# Fitting a helical minibinder to a bacterial β-barrel

The target is a bacterial protein containing a THAP4-like heme-binding β-barrel domain.

Target sequence: MAHTFLLEPGRWAMQGNWLERNGMPISVKGMTLVAWNRDNWFTMATKLIFPGSDRSEISLQYKGRLHEGERQYTFLLQHNILGQVEGEGWIGLDTIVQRYWVIGDRQRRSGFETLHRISEDRYYLSSGILAGHFLTNTMEVSLERQST

Starting binder, a 70-residue minibinder: NSSDDEQDSQEFLQDLIDAFREMVKDEGDEDTRRLLEDLEEVKRRSPGMSLFEATDRLMDLFEEWEARRQ

Computed backbone of the complex, before any changes:
Amino acid sequence: MAHTFLLEPGRWAMQGNWLERNGMPISVKGMTLVAWNRDNWFTMATKLIFPGSDRSEISLQYKGRLHEGERQYTFLLQHNILGQVEGEGWIGLDTIVQRYWVIGDRQRRSGFETLHRISEDRYYLSSGILAGHFLTNTMEVSLERQST
Amino acid sequence: NSSDDEQDSQEFLQDLIDAFREMVKDEGDEDTRRLLEDLEEVKRRSPGMSLFEATDRLMDLFEEWEARRQ
Repeated sequence: MAHTFLLEPGRWAMQGNWLERNGMPISVKGMTLVAWNRDNWFTMATKLIFPGSDRSEISLQYKGRLHEGERQYTFLLQHNILGQVEGEGWIGLDTIVQRYWVIGDRQRRSGFETLHRISEDRYYLSSGILAGHFLTNTMEVSLERQST
Repeated sequence: NSSDDEQDSQEFLQDLIDAFREMVKDEGDEDTRRLLEDLEEVKRRSPGMSLFEATDRLMDLFEEWEARRQ
């Protein structure tokens, strides 16, 4: 079964938990929109909110490149918290794995994500952000493809 | 460069709007036509706002439209 997330246009609802070193898990909800309007280039936007919390939302805006038939893509990411970010991703058989790093960052912040395909319309995402050598947070969310 | 950044932002927003338009292409009602008009208006007003604000507005409009259809 070929991957549907990222590799096809689509809208995905996100639901799960945000975890920090101290405190209770924080509920997170979001939406990711994937667009393919030009050969080999994708545009993707993610918005995350924290219902029942006064935390500021997270906004992610991707522009990336993946040639047809290849298993590696690259991207630039505008992250409202981290700033300018670049990264790469690898398209596996049942997974998509990516890592990214903040451009020109004195704190040497970076991140990683792993998406696991559950079905044509469902993925699990596990991710983390590091400051230098240490995790500052992780996130565990389900993604469900929207029909609308 | 400010000019290149604005062009890149306009392209980004148009890509998202085109994706939303494709998602609702088979919906012919007035509320859907108004949604699409509102999305284009965000793009027209976007030079006076950050790309984060404009993108957030697009997503909110679509979510509001979706909620009304429940």

The site lies mostly on the barrel's strands. Target M31, L33, A35 and A45 offer a nonpolar surface, bordered by R11, T43, K47, Q61, K63 and the C-terminal T148. The binder covers it with helices 1 and 3.

Every structure here, and every gain, loss or tie in binding, is computed rather than measured. Each mutant is compared with its parent, the best design so far, and all replacements are in the binder.

## Around target Q61, T43 and A35

Problem 1. T55 in helix 3 hydrogen-bonds to target Q61. Would T55V tighten or loosen the grip on the target?

Solution. Tighten it, the prediction says. Valine gives up the hydrogen bond and only grazes target A45 and Q61, while binder L16, A19 and V24 gain packing on target T43, A35 and T148, respectively. A methyl may suit this partly nonpolar spot better than a hydroxyl, letting the helices settle differently. T55V becomes the parent.

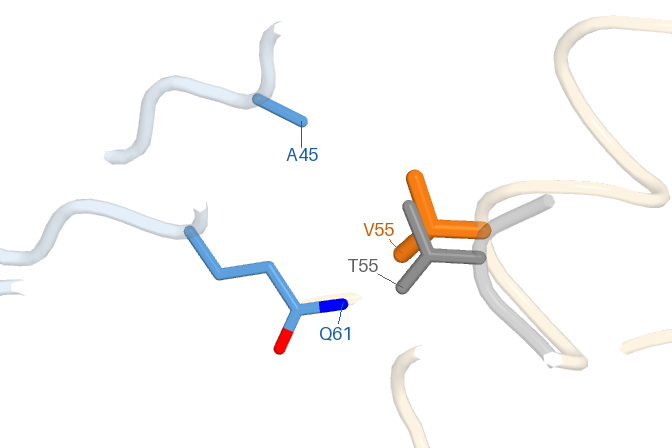
T55V beside target A45 and Q61, with the old side chain gray, the new one orange and target residues blue. Dashes in these pictures mark polar contacts in a single prediction; a bond that most other predictions lack is treated as absent in the text.

Problem 2. D15 in helix 1 packs against and hydrogen-bonds to target T43, and forms a salt bridge with target K63. Does the D15A mutant lose affinity?

Solution. Yes, predicted affinity falls sharply. Alanine keeps only the packing, and binder R69 loses its hydrogen bond to the backbone of target T148. The missing polar links probably account for much of the cost.

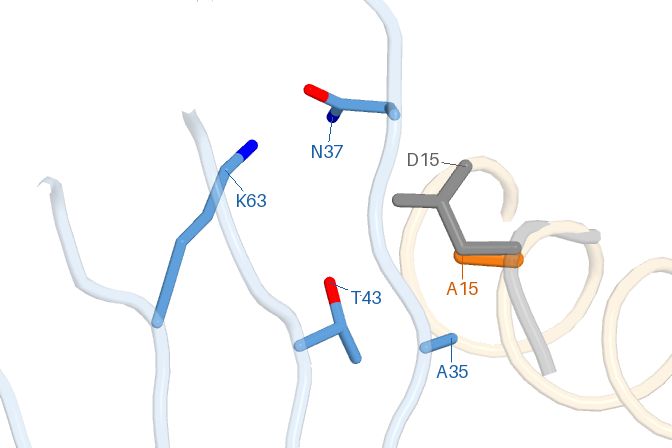
D15A with target A35, N37, T43 and K63.

Problem 3. A19 in helix 1 rests on target A35, and R69 in helix 3 hydrogen-bonds to the backbone of target T148. Does A19K/R69F strengthen or weaken the complex?

Solution. It is predicted to weaken it greatly, and no reliable binding mode emerges. Lysine may crowd a snug nonpolar contact, and phenylalanine's side chain cannot donate a hydrogen bond. Either could be responsible.

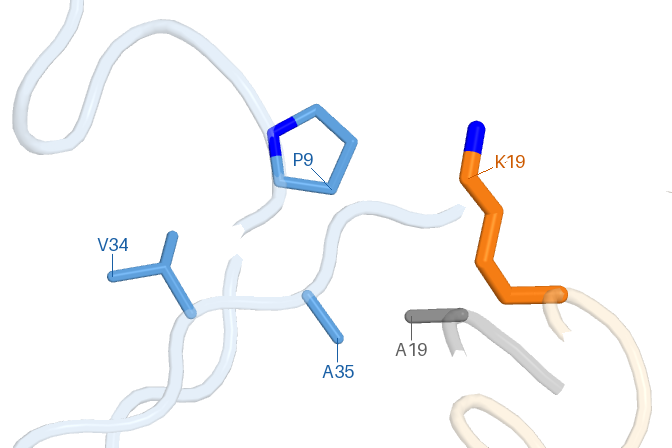
A19K with target P9, V34 and A35.

Problem 4. F52 in helix 3 spreads across target S59, Q61, Q78, H79 and N80. Is this binder improved by F52L?

Solution. It appears not; modelled binding is far worse. Leucine reaches only target Q61 and N80, and packing is lost elsewhere too. This polar patch seems to need the broad face of a ring.

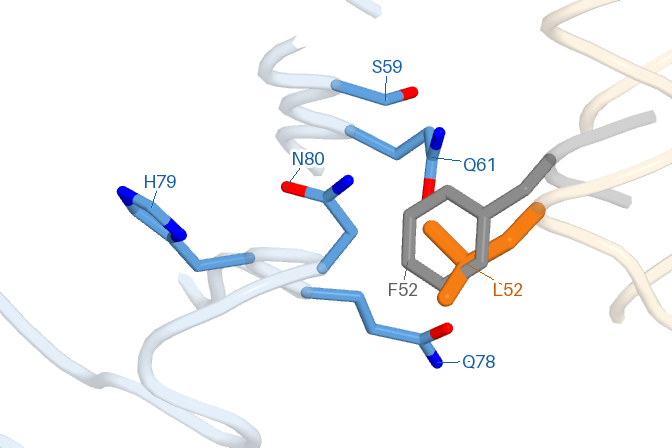
F52L with target S59, Q61, Q78, H79 and N80.

## Around target M31 and R11

Problem 5. E63 in helix 3 lies against target M31. Would E63F tighten or loosen the grip?

Solution. Loosen it, according to the prediction. The ring touches target G30, M31 and K47, but other contacts shift, and the backbone of binder L51 loses its hydrogen bond to target Q61. The added local packing may come at the expense of the overall fit.

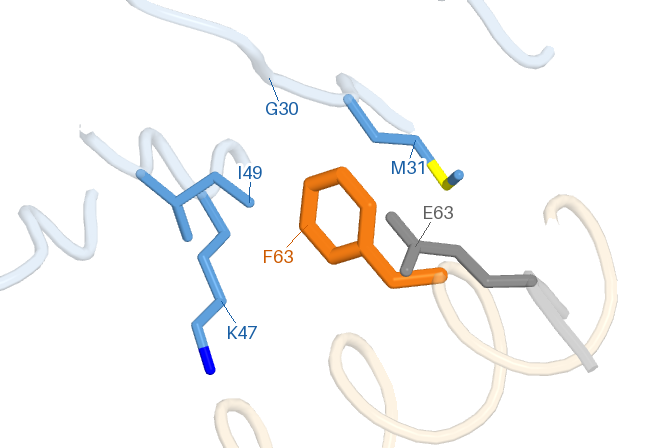
E63F with target G30, M31, K47 and I49.

Problem 6. E66 in helix 3 packs on target R11 and forms a salt bridge with it. Does the E66R mutant lose affinity?

Solution. Yes, the computed loss is large. The new arginine sits close to target R11, so repulsion likely takes the place of attraction.

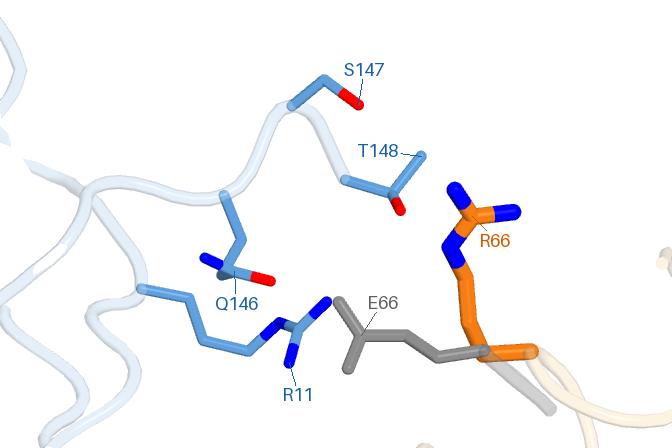
E66R with target R11, Q146, S147 and T148.

Problem 7. E27, in a binder loop, brushes target T148, while M59 in helix 3 covers target M31, L33, A45, T46 and K47. Does E27A/M59L strengthen or weaken the complex?

Solution. It weakens the modelled complex considerably. A27 makes no lasting contact, and L59 touches only target K47. Leucine's shorter reach over the nonpolar centre is a plausible cause, though neither replacement is tested alone.

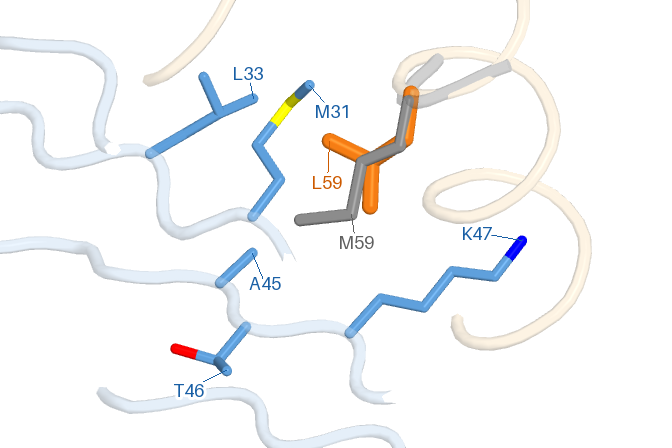
M59L with target M31, L33, A45, T46 and K47.

Problem 8. Binder E63 lies on target M31, and binder E66 pairs with target R11. Is this binder improved by E63L/E66K?

Solution. It appears not; predicted binding is much worse, with no dependable placement on the target. Lysine repeats the charge reversal of E66R and may bring the same repulsion, but E63L could also contribute.

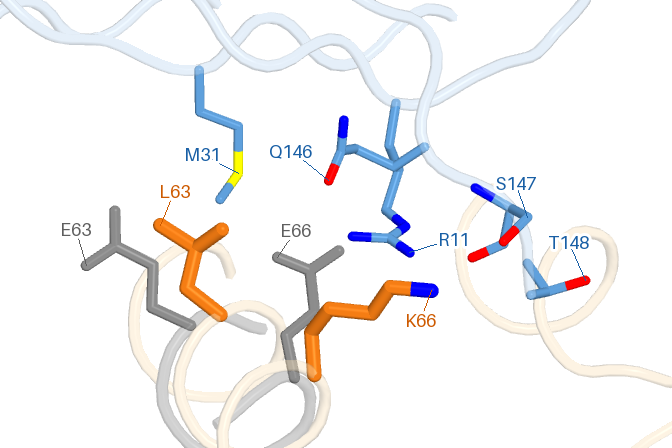
E63L/E66K laid onto the parent's pose, with target R11, M31, Q146, S147 and T148.

Problem 9. Binder D15 links to target T43 and K63. M23 in helix 1 packs on target G10 and T148, with a backbone hydrogen bond to the latter. Would D15A/M23Q tighten or loosen the grip?

Solution. Neither, likely: the prediction is about level with the parent. A15 again keeps only its packing on target T43, while Q23 hydrogen-bonds to target R11 and packs on T148. Since D15A alone is so costly, M23Q appears to compensate, perhaps through that new hydrogen bond. The parent remains T55V.

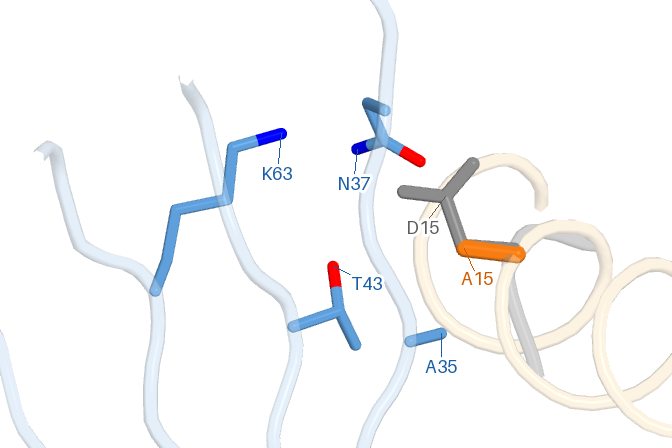
D15A, from the double mutant, with target A35, N37, T43 and K63.

## Across the strands, from target K63 to R11

Problem 10. F12 in helix 1 packs on target T43, A45 and Q61, and binder E66 pairs with target R11. Does the F12D/E66S mutant lose affinity?

Solution. Yes, a great deal of predicted affinity is lost. D12 touches target T43 and forms a salt bridge with K63, but binder D15 loses its links to both. S66 scarcely reaches target R11. The new ion pair apparently cannot repay these losses and the missing ring, though each replacement's share is unknown.

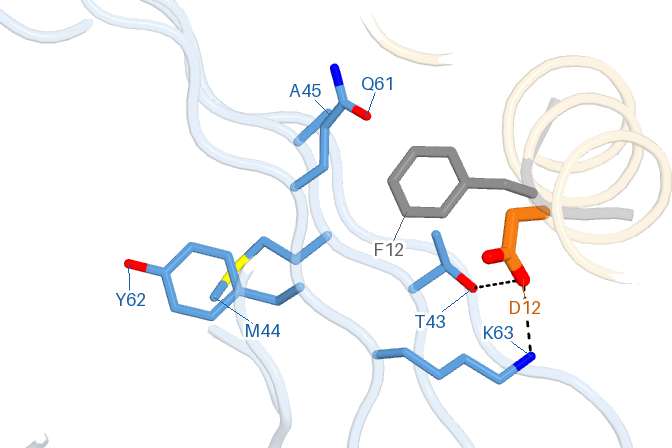
F12D with target T43, M44, A45, Q61, Y62 and K63.

Problem 11. F62 in helix 3 packs on target R11, M31 and L33. Does F62W strengthen or weaken the complex?

Solution. It weakens it markedly in the model. Tryptophan retains only the contact with target R11, and binder M59 comes off target L33. The larger ring probably fits the nonpolar patch poorly and disturbs its neighbours.

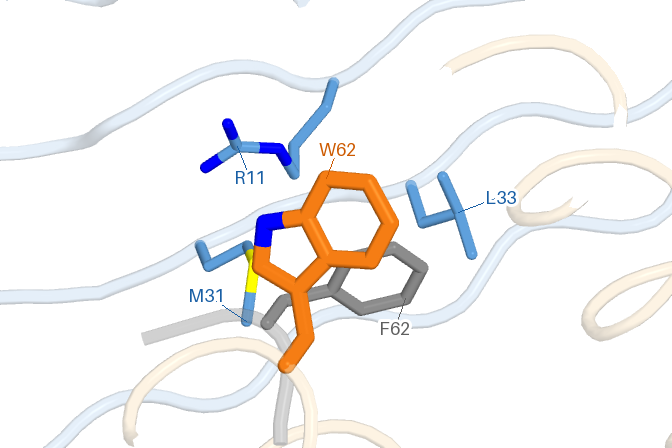
F62W with target R11, M31 and L33.

Problem 12. In helix 1, F12 covers target T43, A45 and Q61, while F20 just grazes target R11. Is this binder improved by F12I/F20W?

Solution. It appears not; computed binding worsens severely, and the binder finds no convincing position. Isoleucine may cover too little surface, or tryptophan may crowd the helices, but no dependable contacts are available to decide.

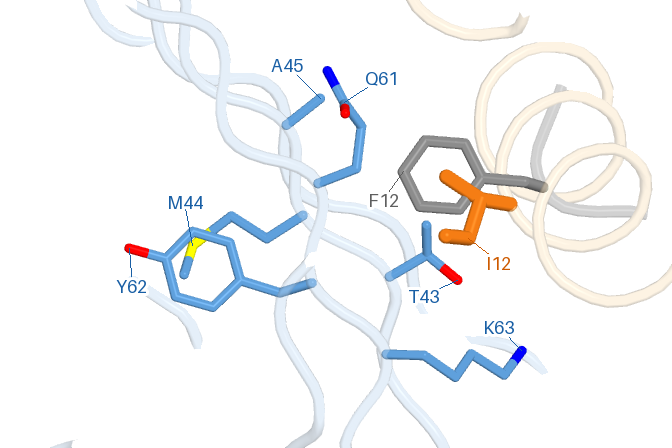
F12I with target T43, M44, A45, Q61, Y62 and K63.

Problem 13. L16 in helix 1 packs on target L33 and T43. Would L16F tighten or loosen the grip?

Solution. Loosen it substantially, by prediction. The ring touches target L33 and A35 but leaves T43. Binder E11 gains a salt bridge to target K63, while binder D60 loses one to target K47. Extra bulk here may push the helices out of place.

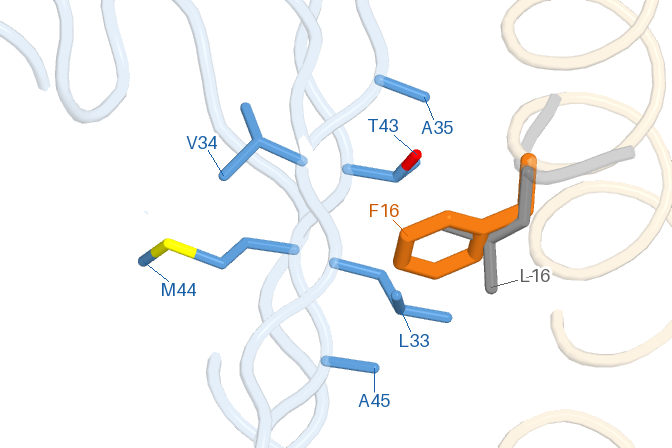
L16F with target L33, V34, A35, T43, M44 and A45.

Problem 14. Binder D15 packs on and hydrogen-bonds to target T43, and pairs with target K63. Does the D15H mutant lose affinity?

Solution. Yes, expected affinity drops steeply. Histidine keeps a hydrogen bond to target T43 but loses the packing and the salt bridge. Together with D15A, this suggests that the negative charge matters and a hydrogen bond alone is not enough.

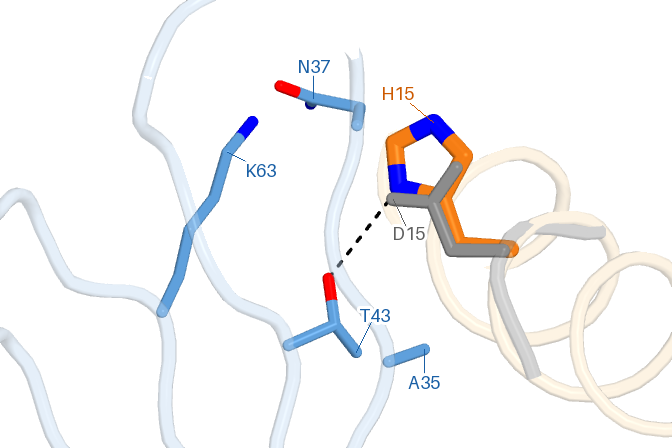
D15H with target A35, N37, T43 and K63.

## The nonpolar centre and its border

Problem 15. Binder A19 rests on target A35, and binder M59 spans target M31, L33, A45, T46 and K47. Does A19I/M59F strengthen or weaken the complex?

Solution. It is predicted to weaken it greatly, leaving no trustworthy pose. As with A19K/R69F, a larger residue at binder position 19 may lack room, but this pair cannot show which replacement is responsible.

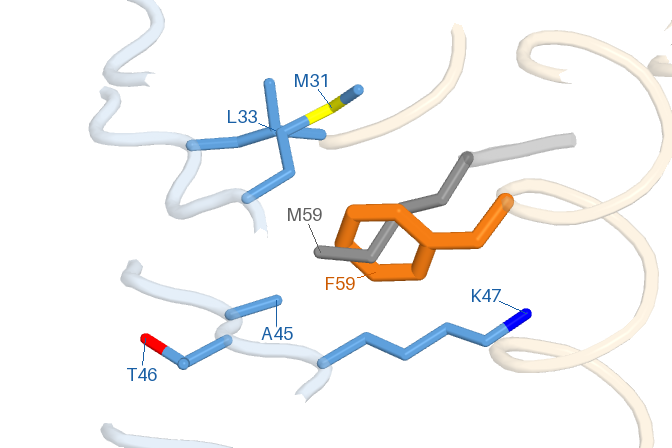
M59F, from A19I/M59F, with target M31, L33, A45, T46 and K47.

Problem 16. L51 in helix 3 packs on target Q61 and hydrogen-bonds to it through the backbone. Is this binder improved by L51F?

Solution. It appears not; predicted binding is far poorer, and the docking becomes uncertain. A ring might obstruct the close approach that the backbone bond needs, but no reliable contacts confirm this.

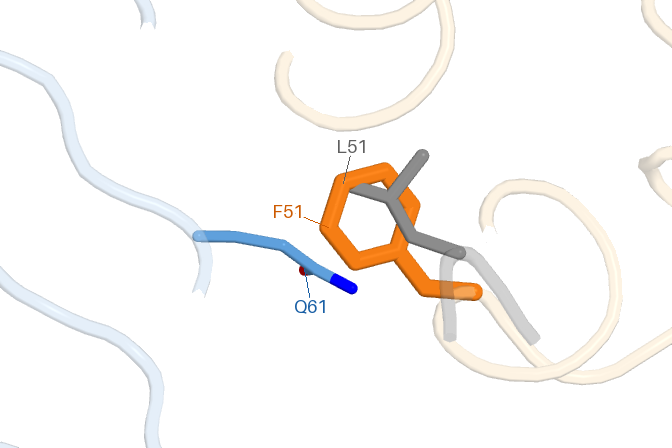
L51F with target Q61.

Problem 17. Binder M23 touches target G10 and T148, and binder M59 covers target M31, L33, A45, T46 and K47. Would M23Q/M59F tighten or loosen the grip?

Solution. Tighten it, in the prediction. Q23 hydrogen-bonds to target R11 and packs on T148, while F59 keeps all of methionine's partners. Binder E27 gains a hydrogen bond to target T148, and binder W65 packs on target R11.

The amide plausibly suits the polar rim and the ring the nonpolar centre, though the credit cannot be divided. That F59 fits here also points toward A19I as the trouble in Problem 15. T55V/M23Q/M59F becomes the parent.

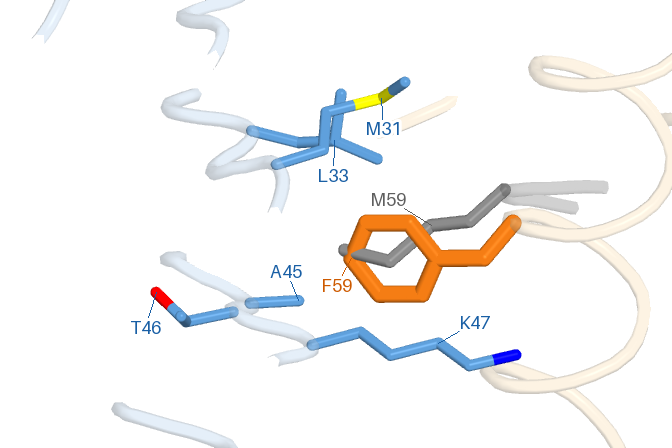
M59F, from M23Q/M59F, with target M31, L33, A45, T46 and K47.

Problem 18. In this parent, L16 still packs on target L33 and T43. Does the L16S mutant lose affinity?

Solution. Yes, the predicted loss is heavy, and no credible bound arrangement remains. Small, polar serine probably leaves a gap over target L33. Taken with L16F, this suggests a need for a medium-sized nonpolar side chain.

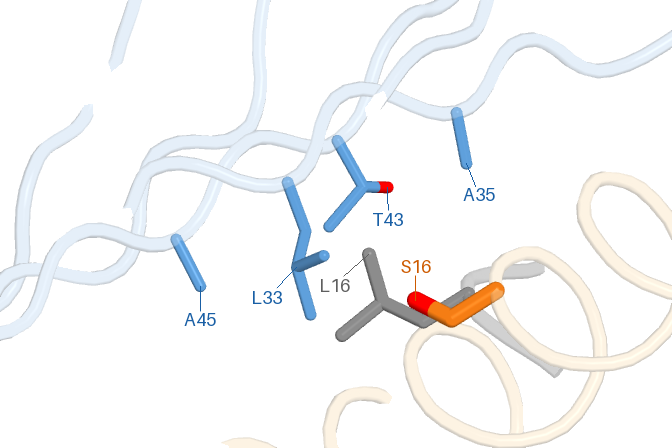
L16S with target L33, A35, T43 and A45.

## What the target asks of a binder

The best design overall is M23Q/T55V/M59F, predicted to bind better than the start and with a confidently modelled interface.

Final sequence: NSSDDEQDSQEFLQDLIDAFREQVKDEGDEDTRRLLEDLEEVKRRSPGMSLFEAVDRLFDLFEEWEARRQ

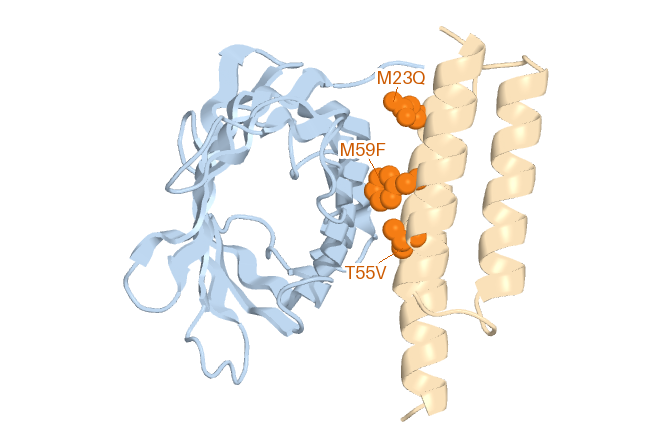
The final complex, with the target pale blue, the binder pale orange and the side chains that differ from the start as orange spheres.

The predictions favor closely fitted nonpolar side chains over target M31, L33, A35 and A45: leucine at binder position 16, phenylalanine at 62 and valine at 55. Paired replacements also point, less firmly, to phenylalanine at 12 and 59 and alanine at 19. Near target Q61, they favor binder L51 and the broad ring of F52.

At the rim, they favor acids facing the target's positive charges: binder D15 at target K63 and binder E66 at target R11, with binder D56 and D60 meeting target K47. Glutamine at binder position 23 adds a hydrogen bond to target R11, while binder E27 and R69 hold target T148.

The replacements to avoid, by these predictions, are those that put positive charge at binder position 66, remove the acid at 15 without compensation, shrink 16 or 52, or force larger rings into 16, 51, 62 or 63.